# Mutations at the interface between a minibinder and a cyclase

The target was a cyclase from the Terrabacteria group, possibly a single domain of the protein.

Target sequence: MTFMLTRIQVGDYDAWKPMFDKDEPGARGSAKGYRILRSVDNPGEVTLLIEFASVDDAKVGRERLLASGVLDRFADKDLPKIVEEAEAHTY

Starting minibinder sequence: SELERSIRRATRRLIKNLRKAEERFLRRAARNGGIPTDEDIEDFLILVNFLTAQYPTAVRQALAAAAQ

Here is the predicted structure of the unmutated complex.
């Protein structure tokens, strides 16, 4: 599985979520799905896992996101990384 | 003071982002003959609401850091 992984302090989650849903940059145009993970101790901090079919698709999504400038709205963030699942296990 | 600088930085960021949001909104309206669509209005209000909601968080963070 290929993901674009991004950590962002979004502040007010409920104010942020509609903006995420709009996906104005088209960063998720070829995405297969996503998971939004919220920090338990800091619920305004989200980690986004956006799944793509390939590394190349994920690179296109990242390029659109970065070029749009929407991430410049956030001071506390990690820039998007493209990662591949090395292992998954269920206990 | 560090508190004053942090609050002024958060304020400048808010103003900068609101001006960018305004520019984007007016640019979209101009593409439609100077009349914004309902979608453009919704997008603008969602963005403005988000930017405005971020500012109290930034101020609280600056206040917490100053208290340490």
């Amino acid at each position: 599985m290929t993901f674009m992984l991004t950590r962002i302090q979004v502040g007010d989650y409920d104010a942020w979520k509609p903006m995420f849903d709009k996906d104005e940059p088209g960063a998720r145009g070829s995405a297969k799905g996503y998971r939004i993970l919220r920090s338990v101790d800091n619920p305004g901090e989200v980690t986004l896992l956006i799944e793509f079919a390939s590394v190349d698709d994920a690179k296109v999504g990242r390029e659109r996101l970065l070029a749009s400038g929407v991430l410049d709205r956030f001071a506390d963030k990690d820039l998007p990384k493209i990662v591949e699942e090395a292992e998954a296990h269920t206990y | 003071s560090e508190l004053e600088r942090s609050i002024r930085r958060a304020t400048r960021r808010l103003i900068k982002n609101l001006r960018k949001a305004e520019e984007r909104f007016l640019r979209r309206a101009a593409r439609n003959g100077g009349i914004p669509t309902d979608e453009d209005i919704e997008d603008f209000l969602i963005l403005v609401n988000f930017l405005t909601a971020q500012y109290p968080t930034a101020v609280r963070q600056a206040l917490a850091a100053a208290a340490q």

All structures and changes in binding described here came from computation, and none was measured.

## The second helix and the target surface from Gln9 to Met19

Round 1 mutated Ala53 to Ser and Thr57 to Tyr in the binder's second helix. Computed against the starting design, the pair favored binding and gave the new parent, the design on which further mutations were made. Ser53 rested on the target's Asp12, as alanine had. Thr57 had only grazed the target's Gly11, whereas tyrosine covered Gly11 and Gln9 and hydrogen-bonded to the latter. Glycine leaves the backbone exposed, which may suit a flat ring, although neither mutation was tried alone.

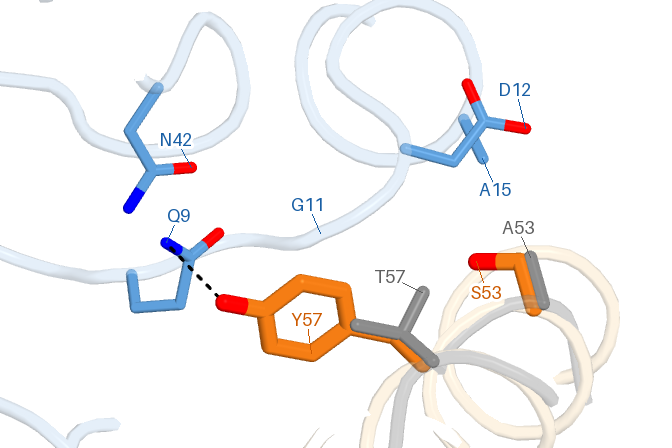
Ala53 to Ser and Thr57 to Tyr near the target's Gln9, Gly11 and Asp12, with old side chains in gray, new ones in orange and target residues in blue. Here and below, any dashes link polar atoms that lie close in one sampled model; some don't hold up in repeat predictions, and the text doesn't count them.

In round 2, Asn49 to Ala and Phe50 to Gln were predicted to compromise binding severely, and the parent was retained. The variant could not be placed reliably on the target. Asn49 had merely brushed the target's Ala15, but Phe50 had sat against its Ala15, Trp16, Met19 and Phe74. Putting a polar amide on this hydrophobic patch was the likelier cause, though the pair was not separated.

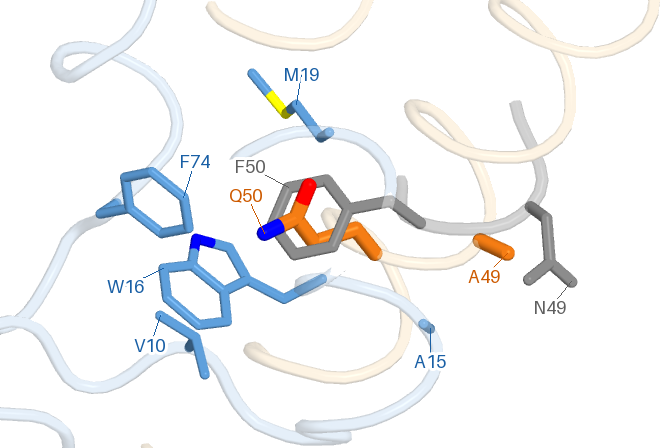
Asn49 to Ala and Phe50 to Gln beside the target's Ala15, Trp16, Met19 and Phe74.

Round 3 combined Gln54 to Met with Tyr57 to Phe, which strengthened the modelled interaction and was carried forward. Gln54 had lain loosely near the target's Gln9, Val10, Arg73 and Phe74, while methionine settled on Val10. Phe57 gave up the hydrogen bond to the target's Gln9 but still covered Gln9 and Gly11, suggesting that the hydroxyl was dispensable there. Elsewhere, the binder's Arg24 came to rest on the target's Glu24, and the binder's Asp43 no longer lay close to that like charge. No single change could be credited.

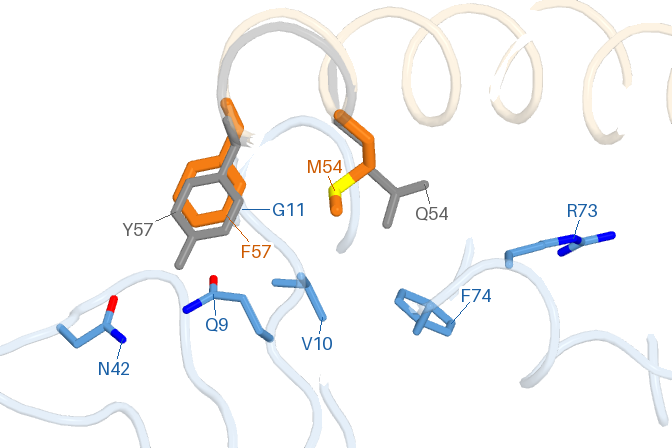
Gln54 to Met and Tyr57 to Phe with the target's Gln9, Val10, Gly11, Arg73 and Phe74.

## The charged region around the target's Lys22, Glu24 and Arg73

Round 4, Leu47 to Asp, made little difference to predicted binding and was not adopted. Leucine had leaned on the target's Arg73. Aspartate formed salt bridges with both Arg73 and Lys22 of the target, but also approached its negatively charged Glu24. The binder's Asp43 gained a backbone hydrogen bond with Lys22, while its Glu42 lost a salt bridge to the same lysine. These gains and losses appeared to cancel.

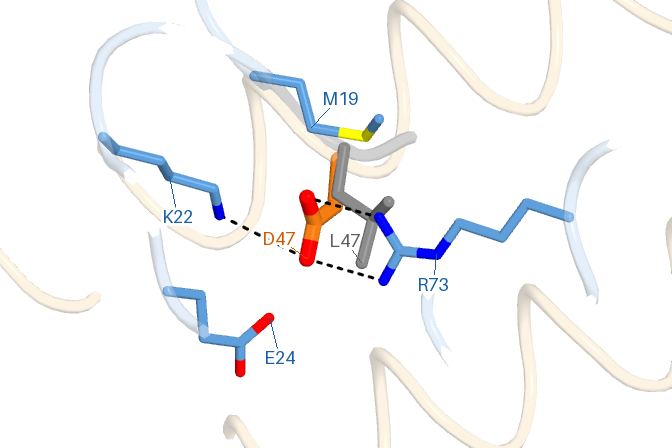
Leu47 to Asp among the target's Met19, Lys22, Glu24 and Arg73.

Round 5 changed Asn17 to Leu in the binder's first helix. Computed binding was essentially level with that of the parent, which stayed in place. Both side chains lay against the target's Arg73, so this contact seemed to accept either a neutral amide or a hydrocarbon. The binder's Ile46 also gained contact with the target's Lys22, while the binder's Arg24 came near the like charge of Arg73.

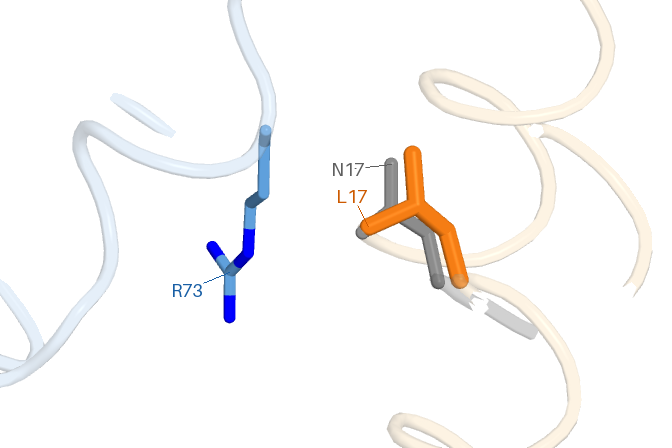
Asn17 to Leu next to the target's Arg73.

Making Arg24 to Lys together with Arg28 to Ile, as in round 6, would be expected to compromise binding, and the pair was discarded. Lys24 preserved both the packing and the salt bridge with the target's Glu24. Position 28 had no consistent contact in either the parent or the variant. The binder's Glu42 lost its salt bridge to the target's Lys22, but that had also happened in round 4 without a net penalty. The contacts therefore left the decline largely unexplained.

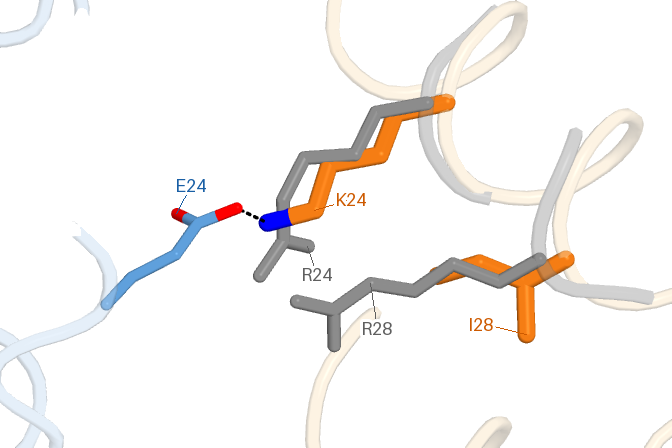
Arg24 to Lys and Arg28 to Ile near the target's Glu24.

Round 7 tested Arg28 to Lys, which left the predicted interaction much as it was, so arginine was kept. Lysine formed a salt bridge with the target's Glu24, a contact that Arg28 had made in the starting design but no longer held. Exposed ion pairs compete with water and often contribute little, which may explain why this one brought no benefit.

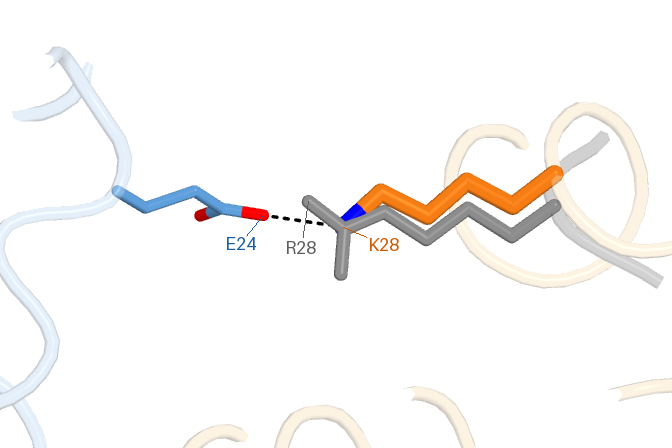
Arg28 to Lys with the target's Glu24.

## The second helix away from the contact surface

In round 8, Pro56 to Glu was predicted to improve binding, and the variant became the parent. Neither residue made a sustained contact with the target, so the interface offered no direct explanation. Proline lacks the backbone amide hydrogen used in helical hydrogen bonding, whereas glutamate fits readily into helices. The mutation may therefore have steadied the segment carrying the binder's Met54 and Phe57.

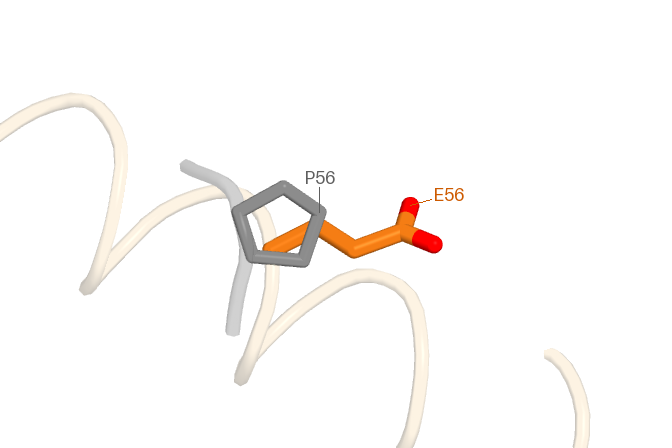
Pro56 to Glu, with no target residue near enough to be drawn.

## The target's Asp72 to Ala75 segment and the adjoining patch

Round 9 introduced Asn17 to Glu. Computed against the parent, it was strongly unfavorable for binding and was rejected. Asparagine touched the target's Arg73 only lightly in this parent, while glutamate lay against it and formed a salt bridge. However, the binder as a whole adopted a different pose. The new ion pair may have come at the expense of the fit elsewhere.

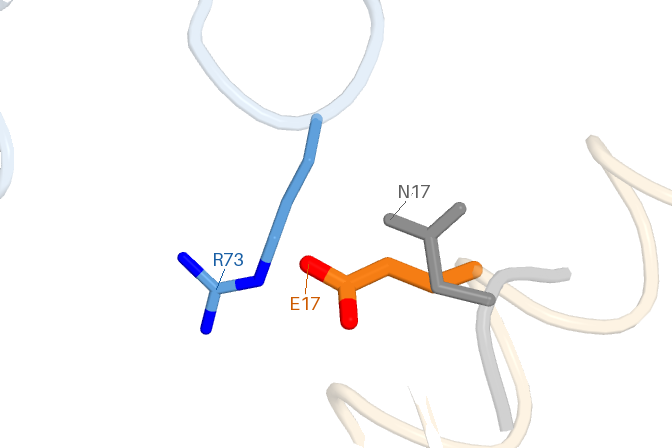
Asn17 to Glu beside the target's Arg73.

With Arg13 to Gln, in round 10, binding would be expected to suffer greatly, and the parent was again retained. Arginine had hydrogen-bonded to the backbone of the target's Asp72 and rested on its Ala75. The glutamine variant yielded no dependable pose. Glutamine can also donate hydrogen bonds, but it is shorter and uncharged, so arginine's reach or its guanidinium group was probably needed.

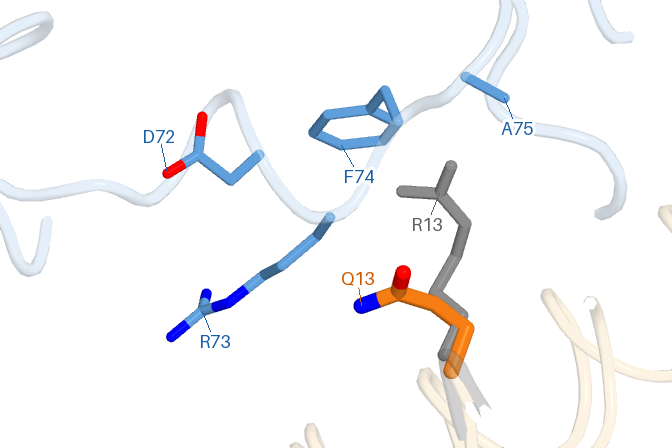
Arg13 to Gln, overlaid on the parent's pose, with the target's Asp72, Arg73, Phe74 and Ala75.

Round 11, Met54 to Tyr, strengthened the predicted interaction and supplied the next parent. Methionine had packed only against the target's Val10. Tyrosine kept that contact, extended to the target's Phe74 and hydrogen-bonded to the backbone of Ala75. A rigid ring tipped with a hydroxyl seemed well matched to a site where nonpolar side chains lay beside accessible backbone.

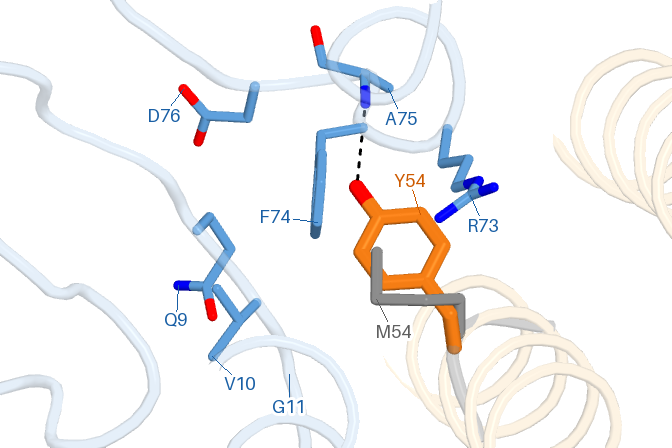
Met54 to Tyr among the target's Val10, Phe74, Ala75 and their neighbors.

In round 12, Asn17 to Asp was predicted to impair binding and was not kept. Packing against the target's Arg73 gave way to a salt bridge, and the pose changed, as it had with glutamate. Aspartate is nearly the same shape as asparagine, and neutral leucine had been tolerated. Negative charge thus appeared to be the difficulty, perhaps because pairing with Arg73 favored a poorer overall placement.

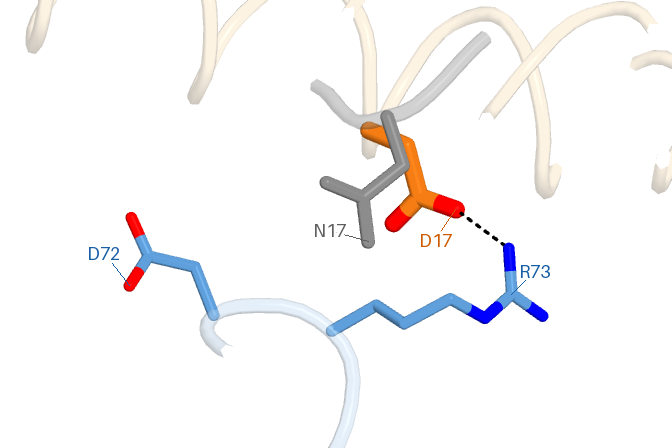
Asn17 to Asp near the target's Asp72 and Arg73.

Round 13 changed Tyr54 to Phe. Computed binding fell far below that of the parent, so tyrosine remained. The variant had no trustworthy pose to compare with tyrosine's contacts on the target's Val10, Phe74 and Ala75. Because only the hydroxyl was removed, the result pointed to its hydrogen bond with the Ala75 backbone. Methionine had held a pose without that bond, so a bulky, rigid ring may fit here only when it also provides the polar contact.

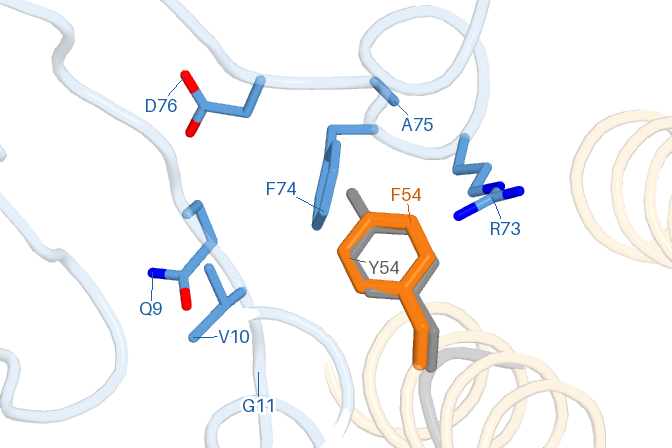
Tyr54 to Phe, overlaid on the parent's pose, with the target's Val10, Phe74 and Ala75.

The mutation of round 14, Lys20 to Leu, would be expected to compromise binding, and it was set aside. Lysine had just reached the target's Asp72, and leucine made no lasting contact. So faint a contact hardly explained the outcome, although the loss of longer-range attraction to the aspartate may have contributed.

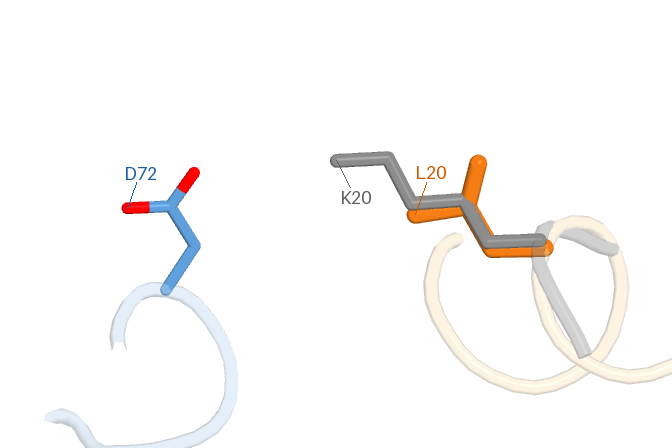
Lys20 to Leu near the target's Asp72.

Round 15 examined Arg13 to Met, which weakened the modelled interaction and was not adopted. Methionine only skimmed the target's Asp72, without the backbone hydrogen bond or the packing on Ala75. The binder's Leu51 also lost contact with the target's Arg73. The penalty was smaller than with glutamine, but a long nonpolar chain apparently could not replace arginine either.

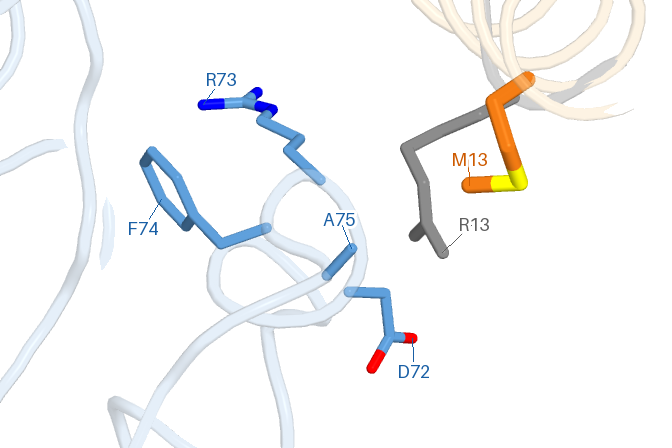
Arg13 to Met alongside the target's Asp72, Arg73, Phe74 and Ala75.

In round 16, Phe50 to Trp impaired predicted binding, and phenylalanine was kept. Tryptophan preserved the contacts with the target's Ala15, Trp16, Met19 and Phe74, reached Arg73, and hydrogen-bonded to the backbone of Val10. However, the binder's Tyr54 lost its packing on Phe74. The larger ring may have crowded its neighbor, costing more than the added contacts returned.

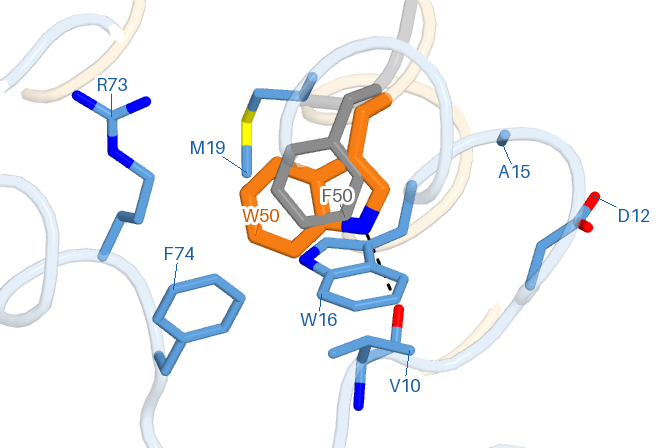
Phe50 to Trp with the target's Val10, Ala15, Trp16, Met19, Arg73 and Phe74.

Round 17 paired Arg13 to Leu with Asn17 to Met. Computed against the parent, the combination was unfavorable for binding and was rejected. Leu13 lay only loosely by the target's Asp72, Arg73 and Ala75, and the backbone hydrogen bond was gone. Met17 extended the packing at its position from the target's Arg73 to Asp72 as well. The two effects were not separated, but the result agreed with the earlier replacements of Arg13.

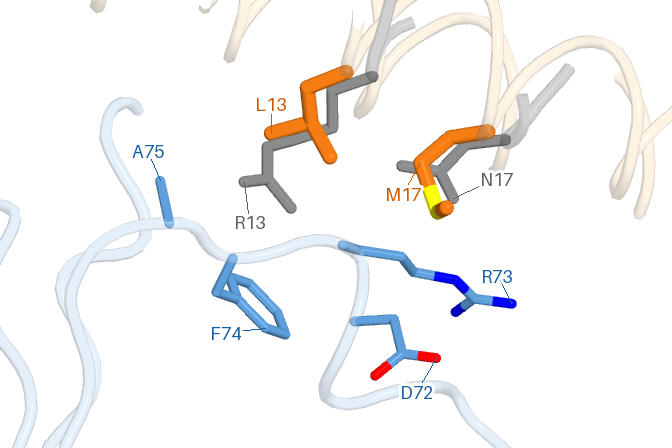
Arg13 to Leu and Asn17 to Met with the target's Asp72, Arg73, Phe74 and Ala75.

## The interface as a whole

The best design was the one obtained in round 11. It differed from the start by Ala53 to Ser, Gln54 to Tyr, Pro56 to Glu and Thr57 to Phe. Its predicted binding was far better than the starting design's, and its interface was modelled with confidence.

Final minibinder sequence: SELERSIRRATRRLIKNLRKAEERFLRRAARNGGIPTDEDIEDFLILVNFLTSYYEFAVRQALAAAAQ

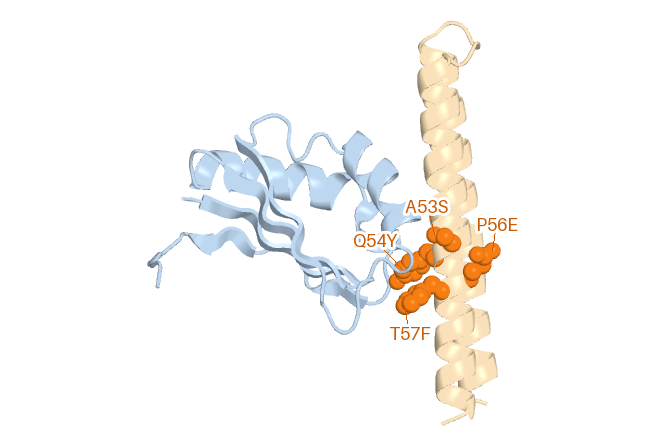
The final complex, with the target in pale blue, the binder in pale orange and the side chains that differ from the start as orange spheres.

The predictions favored a binder with a hydrophobic center and hydrogen bonds to the backbone of the target's Asp72 and Ala75. Phenylalanine at position 50 suited the target's Ala15, Trp16, Met19 and Phe74. Tyrosine at 54 joined packing on Val10 and Phe74 to the Ala75 bond, and arginine at 13 supplied the Asp72 bond. The favored designs also had an aromatic ring at 57 over the target's Gln9 and Gly11, and glutamate in place of proline at 56.

Around this center, the binder's Ile46 covered the target's Pro18 and Met19, while its Asn17, Leu47 and Leu51 lay against Arg73. The binder's Glu42 and Asp43 paired with the target's Lys22, and its Arg24 with Glu24. Further salt bridges from positions 28 and 47 brought no predicted gain.

The predictions argued against an acidic residue at 17, against replacing Arg13 or removing the hydroxyl of Tyr54, and against leucine in place of Lys20. They also disfavored tryptophan at 50 and, less certainly, a polar side chain there. Added contacts appeared worthwhile only when they preserved the pose and the packing already in place.